Sequence variants of a minibinder against aspartate kinase

The target is a bacterial aspartate kinase, with the sequence: MAGATDLDTLLRDMEPVLRDGEYVFVVHLDPPASDGPDPAGPGGPGLPAEALVREDEGLTLVLRREVADARGLPYDFVAAWITLQVHSSLAAVGLTAAFAGALADAGISCNTVAGYHHDHLLVPVGDRDAALAVLRGLSRSGRVSASRDGGGTRTAARRSSSAGT

The starting minibinder has the sequence: GITLYELMDIAYEELKPYLPKEEDRERFKKARDIVKALYRKEALPLEALKIVAQEAFRIFVEPINPEVARKYIERIERVAEREARQ

Backbone model:
Amino acid sequence: MAGATDLDTLLRDMEPVLRDGEYVFVVHLDPPASDGPDPAGPGGPGLPAEALVREDEGLTLVLRREVADARGLPYDFVAAWITLQVHSSLAAVGLTAAFAGALADAGISCNTVAGYHHDHLLVPVGDRDAALAVLRGLSRSGRVSASRDGGGTRTAARRSSSAGT
Amino acid sequence: GITLYELMDIAYEELKPYLPKEEDRERFKKARDIVKALYRKEALPLEALKIVAQEAFRIFVEPINPEVARKYIERIERVAEREARQ
């Protein structure tokens, strides 16, 4: 499991990419079906979910906004979806702290979804462009620092022990 | 010389005539405030903050006035480079 755990490499290769559309979080509380699968059920063709988490309170779904609207499903939070293109190990340390910390310092909410291949984050749609700017700055500074070979003083920012502040 | 923090305030005041719609001014103001907050908190190295500031101009100014955006992107480069040597 080499290479994917080095924070500077993960940041350099992080490449945030905006996924088209708007996304919402809903809760599915339907009682268990007495019959087999329902094509209109969660994750099926009639209610395609982009992410799904089973909780004691019910099934949390991340849906495209238009899917939720078509089904009359209520939501309070409208998000943009950003995928980080780097292939990170699920065992990697520091990447989530780095980007979530930077977004938090910018006052931007960040809701993460760990995929098998990529990390994903959902930010308020009104903060979409600012979040991209922050993430691009974080990512591109790694590439520039590596090529420059000079470790100049960083008077505008102080590194945390995780190197991401 | 001026810092990147100071430049963001200067830019906002100088940009107002080039962003005639209030919503465009408010969108840039939010971006300015984000760069300033990150700077004040020392949340990112100066090289990263430079890039965030330049992206703010690419996203919020360039679609409206590409020449003004280009000038500030270049100015940010020089100001940040000078600040990094200090």

All structures and binding outcomes here come from computation rather than experiment.

Trial 1. Introducing Tyr39→Ser into the binder leaves its predicted affinity for the target about unchanged. Position 39 lies in the binder's second helix, where neither the aromatic ring nor the small hydroxyl side chain keeps a lasting contact with the target, although the binder settles differently. The starting design remains the parent sequence, the best so far and the basis for the next trial.

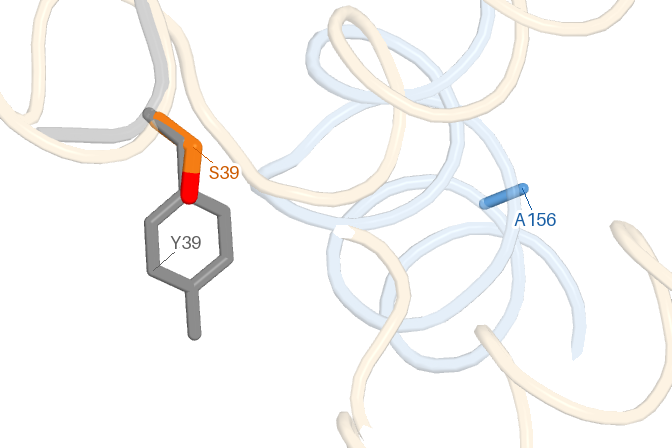
Tyr39→Ser, with the old side chain in gray, the new one in orange and target residue Ala156 in blue. In every panel, a dashed line is a polar contact in that particular model; the description keeps to bonds found in a majority of the models.

Trial 2. Engineered into the parent sequence, the Val52→Gln mutation greatly loosens predicted binding. Val52, in the binder's third helix, rests against target Ala133 and Val134, whereas the glutamine variant cannot be placed reliably on the target. A longer, polar side chain probably suits this nonpolar patch poorly, since its amide would shed water without finding hydrogen-bond partners. Valine stays.

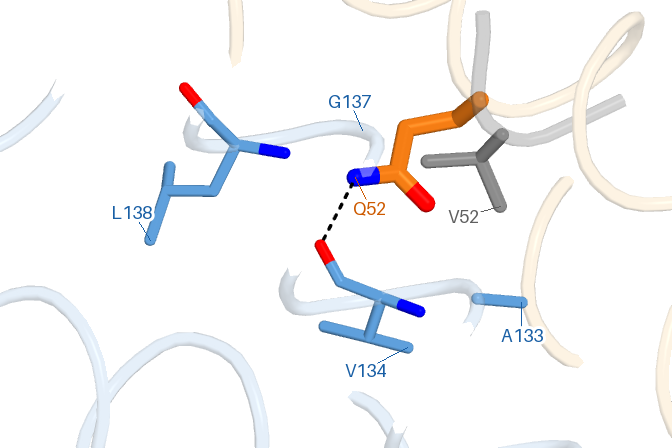
Val52→Gln, with target Ala133, Val134, Gly137 and Leu138.

Trial 3. The binder bearing Ala43→Ile is predicted to hold the target less well than the parent sequence does. Ala43 sits in the loop between the binder's second and third helices and lies against target Asp105. With isoleucine, no dependable bound arrangement emerges. A bulky, β-branched hydrocarbon may be awkward beside this carboxylate, but there are no new contacts to confirm that. Alanine is retained.

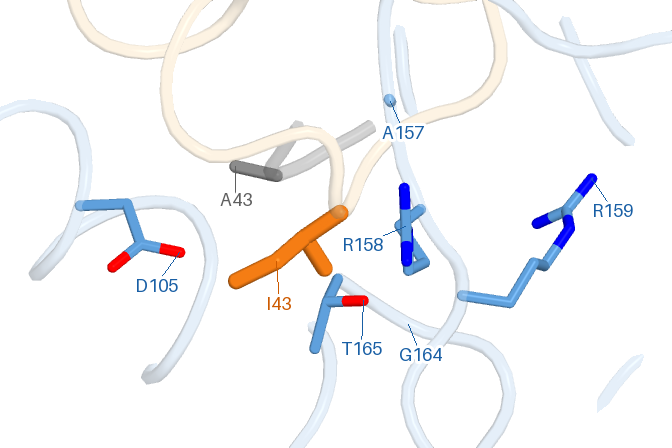
Ala43→Ile laid onto the earlier design's pose, with target Asp105, Ala157, Arg158 and Arg159 among the residues drawn.

Trial 4. The outcome of Phe60→Val for engagement of the target is a predicted improvement. In the binder's third helix, Phe60 presses against target Asp129, which valine only grazes. The binder repositions, and its Ile34 gains contacts with target Ile108 and Ala130. A large aromatic ring is an indifferent partner for a carboxylate, and removing it may let the second helix settle closer. The mutation enters the parent sequence.

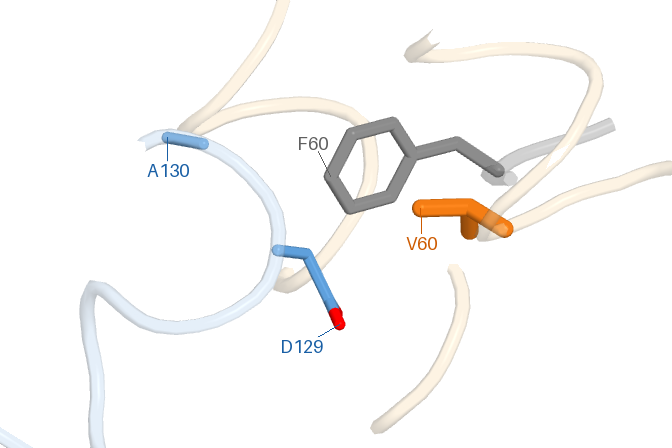
Phe60→Val, with target Asp129 and Ala130.

Trial 5. Judged by the prediction, Leu38→Phe is a large loss for binding. Leu38, in the binder's second helix, lies across target Asp105 and Ala106. Phenylalanine keeps Ala106 but trades Asp105 for Val134. As the binder moves, its Leu44 and Val52 reach target Leu138 and Gly137, respectively, while its Ala43 and Glu47 leave target Asp105 and Ser141. The rigid ring seems to force a poorer fit despite the new contacts, and leucine is kept.

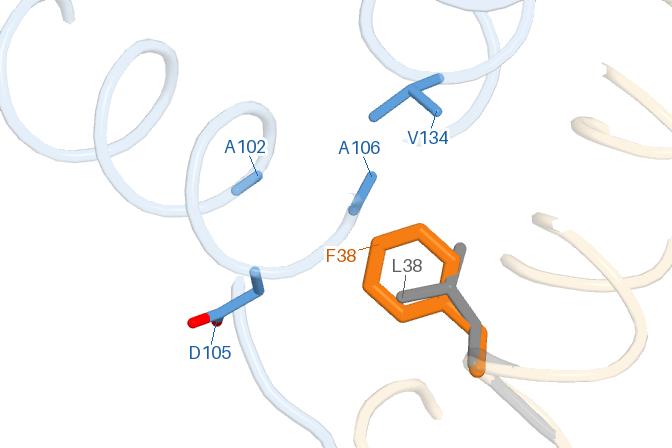
Leu38→Phe, with the old binder laid onto the new pose beside target Ala102, Asp105, Ala106 and Val134.

Trial 6. Introducing Glu81→Gln into the binder has little effect on its computed affinity. The mutation removes a negative charge from the fourth helix, where neither side chain makes a persistent contact with the target. The binder's placement changes, but this charge appears to matter little for recognition, and the parent sequence stands.

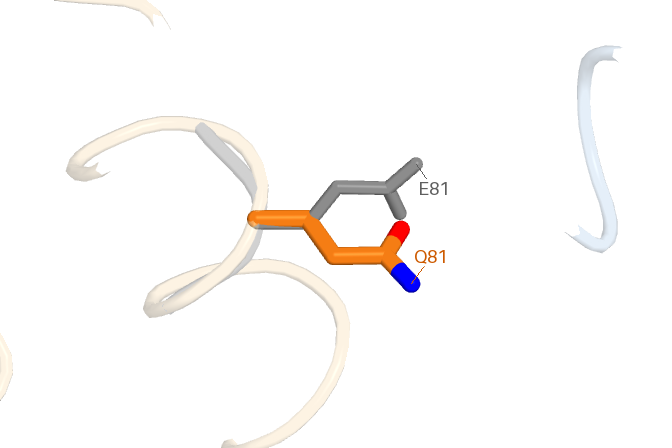
Glu81→Gln, with the old binder laid onto the new pose and no target residue near enough to draw.

Trial 7. Engineered into the parent sequence, the Ala43→Lys mutation roughly preserves predicted binding. The loop residue exchanges simple contact with target Asp105 for a salt bridge to it. In the altered pose, binder Lys41 leans on Asp105 but loses its hydrogen bond to that residue's backbone, so gain and loss may cancel. Tolerance of lysine suggests that isoleucine's difficulty lies in branching or nonpolar character rather than size alone. The mutation is not carried forward.

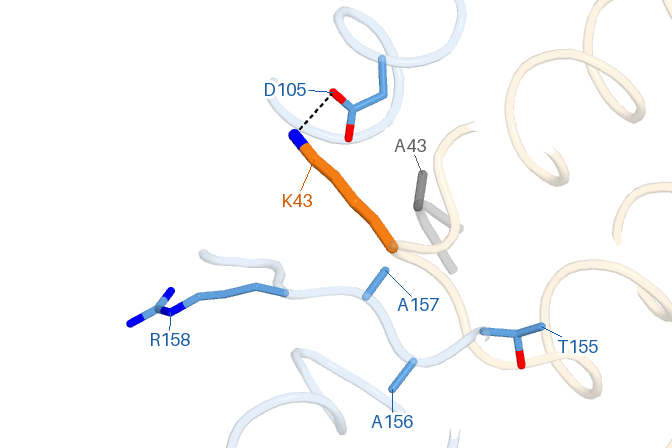
Ala43→Lys, with the old binder laid onto the new pose beside target Asp105 and Thr155 through Arg158.

Trial 8. The binder bearing Ile51→Asn is expected to hold the target better than the parent sequence does. From the third helix, Ile51 touches target Gly137, Arg140 and Ser141, and asparagine keeps the first two. The binder shifts, bringing its Lys41 against target Asp105 and its Val52 against target Gly137. Meanwhile binder Glu47 leaves Ser141, and binder Glu55 loses its salt bridge with target Arg136. A compact amide plausibly suits this polar stretch better than a hydrocarbon, though the repositioning may also contribute. Asn51 joins Val60 in the parent sequence.

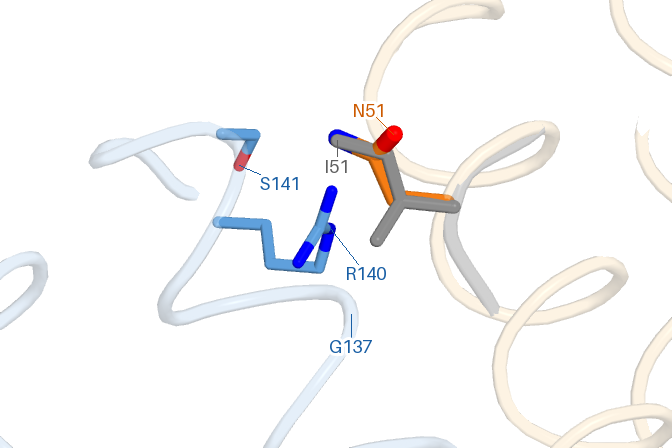
Ile51→Asn, with the old binder laid onto the new pose beside target Gly137, Arg140 and Ser141.

Trial 9. The computed outcome of Ile34→Ala for engagement of the target is an improvement. Ile34, in the binder's second helix, contacts target Ala106, Ile108 and Ala130, whereas alanine merely brushes these and Val134. Its binder neighbors move in, with Ala31 meeting target Ala130 and Ala37 meeting target Ala106. Binder Lys41 forms a salt bridge with target Asp105 in place of a backbone hydrogen bond, and binder Lys30 loses its hydrogen bond to the backbone of target Gly126. The larger side chain may have been propping the helix away from the surface. Ala34 is carried forward.

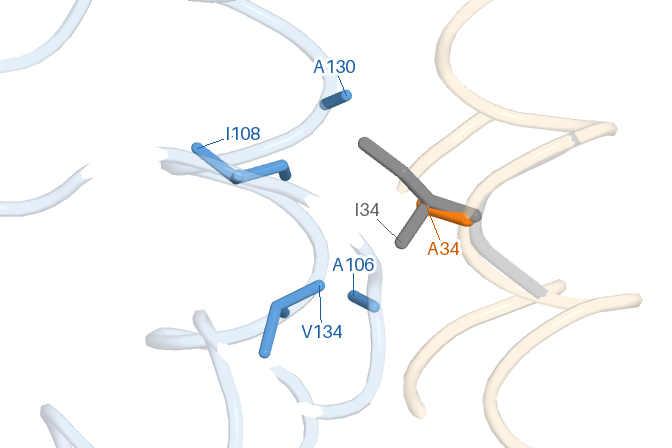
Ile34→Ala, with the old binder laid onto the new pose beside target Ala106, Ile108, Ala130 and Val134.

Trial 10. As modelled, Ala48→Leu is essentially neutral for binding. Ala48, in the binder's third helix, scarcely reaches target Gly137 and Ser141, while leucine sits against Leu138, Ser141 and Val144. The pose adjusts so that binder Leu44 replaces Ala43 against target Asp105, and binder Pro45 meets target Val144. The contacts do not explain why the added packing brings no benefit. The parent sequence keeps alanine.

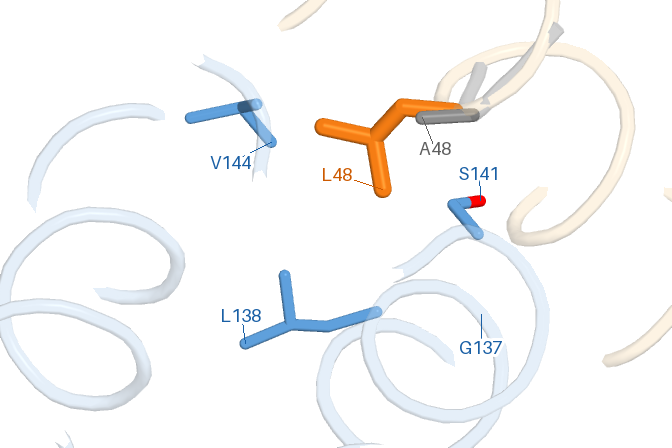
Ala48→Leu, with the old binder laid onto the new pose beside target Gly137, Leu138, Ser141 and Val144.

Trial 11. Introducing Glu47→Tyr into the binder leaves its predicted affinity much as it was. Glu47, in the third helix, only skims target Ser141 and Val144. Tyrosine rests on Ser141, with some movement of the binder. A ring laid against a small polar residue at the rim of the site probably buries too little nonpolar surface to matter, and the mutation is set aside.

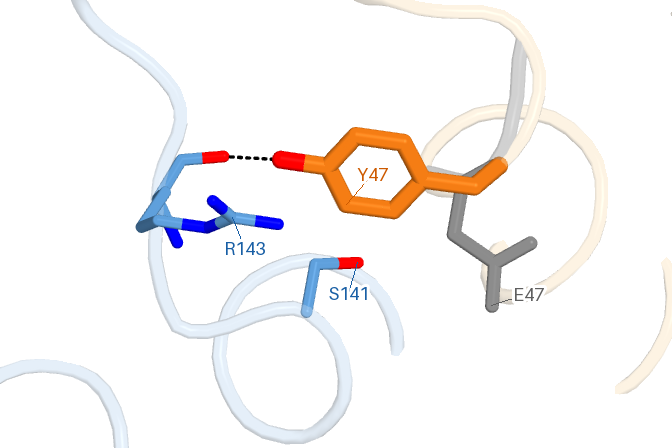
Glu47→Tyr, with the old binder laid onto the new pose beside target Ser141 and Arg143.

Trial 12. Engineered into the parent sequence, the Val52→Leu mutation loosens modelled binding. Valine now fits against target Ala133, Val134 and Gly137, and leucine retains only the first two. The binder is displaced, so that its Ala37 parts from target Ala106, although its Lys41 regains the hydrogen bond to the backbone of target Asp105. Leucine and glutamine both extend farther than valine, which suggests that space is limited here and that glutamine's polarity adds a further penalty. Valine is again retained.

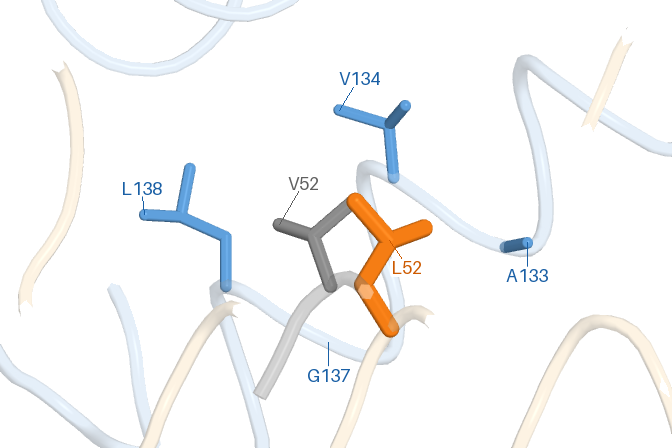
Val52→Leu, with target Ala133, Val134, Gly137 and Leu138.

Trial 13. The binder bearing Lys30→Asn is predicted to hold the target about as well as the parent sequence does. Lys30, in the second helix, forms a salt bridge with target Asp127. After a shift in pose, asparagine instead hydrogen-bonds to the backbone of Gly126 in the same target loop. One polar interaction appears to substitute for the other, and lysine remains.

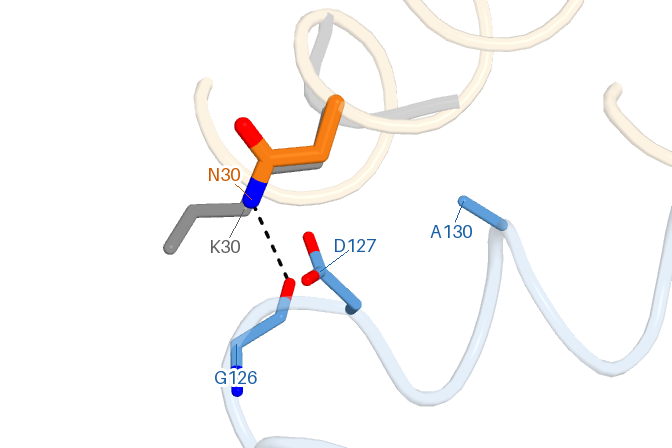
Lys30→Asn, with target Gly126, Asp127 and Ala130.

Trial 14. The predicted outcome of Arg78→Lys for engagement of the target is no appreciable change. The mutation conserves a positive charge in the binder's fourth helix. Although the pose varies, neither residue engages the target consistently, which probably accounts for the indifference. The parent sequence is unaltered.

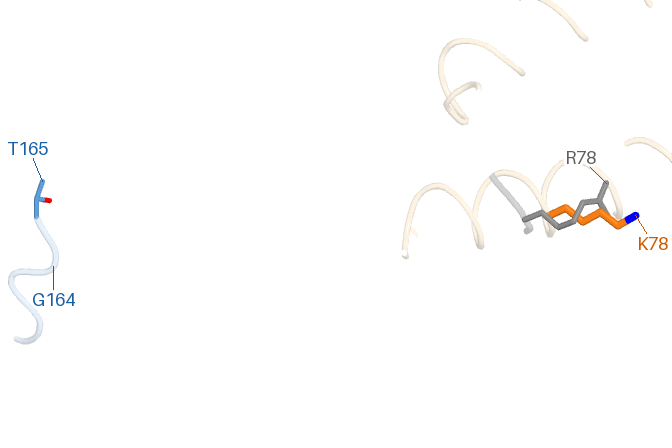
Arg78→Lys, with target Gly164 and Thr165.

Trial 15. On the computed evidence, Glu81→Asp is of little consequence for binding. The acidic side chain in the fourth helix becomes shorter and still has no regular partner on the target. The binder moves enough for its Leu38 to touch target Val134, without evident benefit. Together with the glutamine variant, this suggests that position 81 tolerates modest changes in both length and charge. Glutamate is kept.

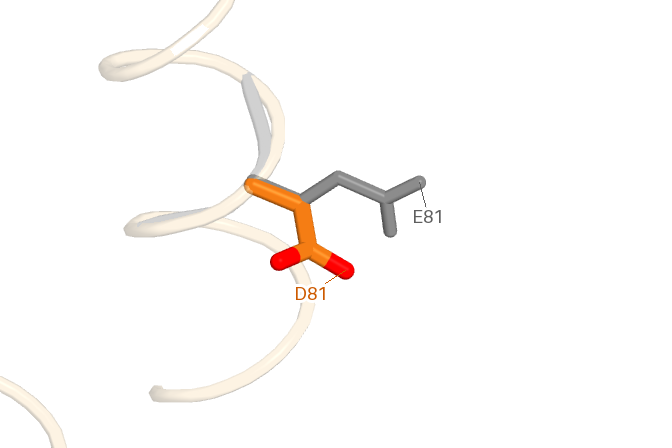
Glu81→Asp, with the old binder laid onto the new pose and no target residue near enough to draw.

The best design of the series carries Ile34→Ala/Ile51→Asn/Phe60→Val. It is predicted to bind far better than the starting design, and its interface is modelled with confidence. Its sequence is: GITLYELMDIAYEELKPYLPKEEDRERFKKARDAVKALYRKEALPLEALKNVAQEAFRIVVEPINPEVARKYIERIERVAEREARQ

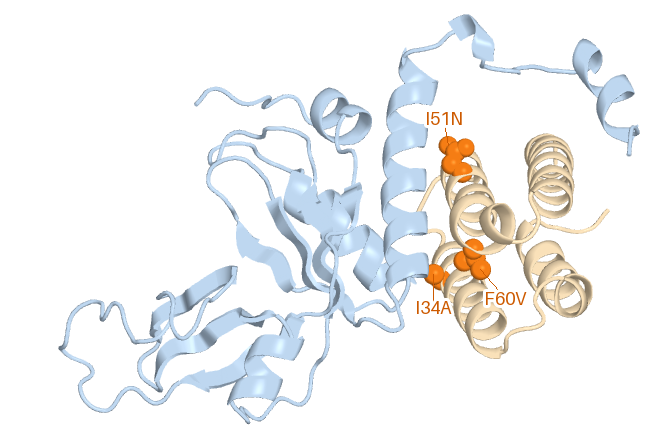
The whole final complex, with the target in pale blue, the binder in pale orange and the side chains that differ from the start as orange spheres.

Against this target, the predictions favor a binder whose second and third helices lie close against the helical surface around target Ala106, Ala130, Ala133, Val134 and Gly137. Small and medium nonpolar side chains carry the center. Binder Ala31 and Ala37 meet target Ala130 and Ala106, with alanine at position 34 apparently leaving them room to do so. Binder Leu38 covers target Ala102, Asp105 and Ala106, and binder Val52 fits target Ala133, Val134 and Gly137. Binder Ile59, which no trial varies, rests on target Asp129, Leu132 and Ala133, and beside it valine is preferred to phenylalanine at position 60.

Around this center, the favored design is largely polar. Binder Asn51 lies against target Gly137 and Arg140 and, in the final complex, hydrogen-bonds to Ser141. Binder Arg27, Lys30, Lys41 and Glu55 form salt bridges with target Asp129, Asp127, Asp105 and Arg140, respectively. Of these four, only Lys30 is tested, and asparagine serves about as well. Binder Arg27 and Arg58 also sit near like charges, target Arg128 and Arg140, at an untested cost.

The predictions disfavor a longer side chain at binder position 52, especially a polar one, as well as phenylalanine at 38 and isoleucine at 43. They offer no clear reward for added bulk at 47 or 48, for a salt bridge from 43, or for conservative changes in the fourth helix. What they favor is compact side chains that appear to let the two helices seat closely, with polar residues at the rim.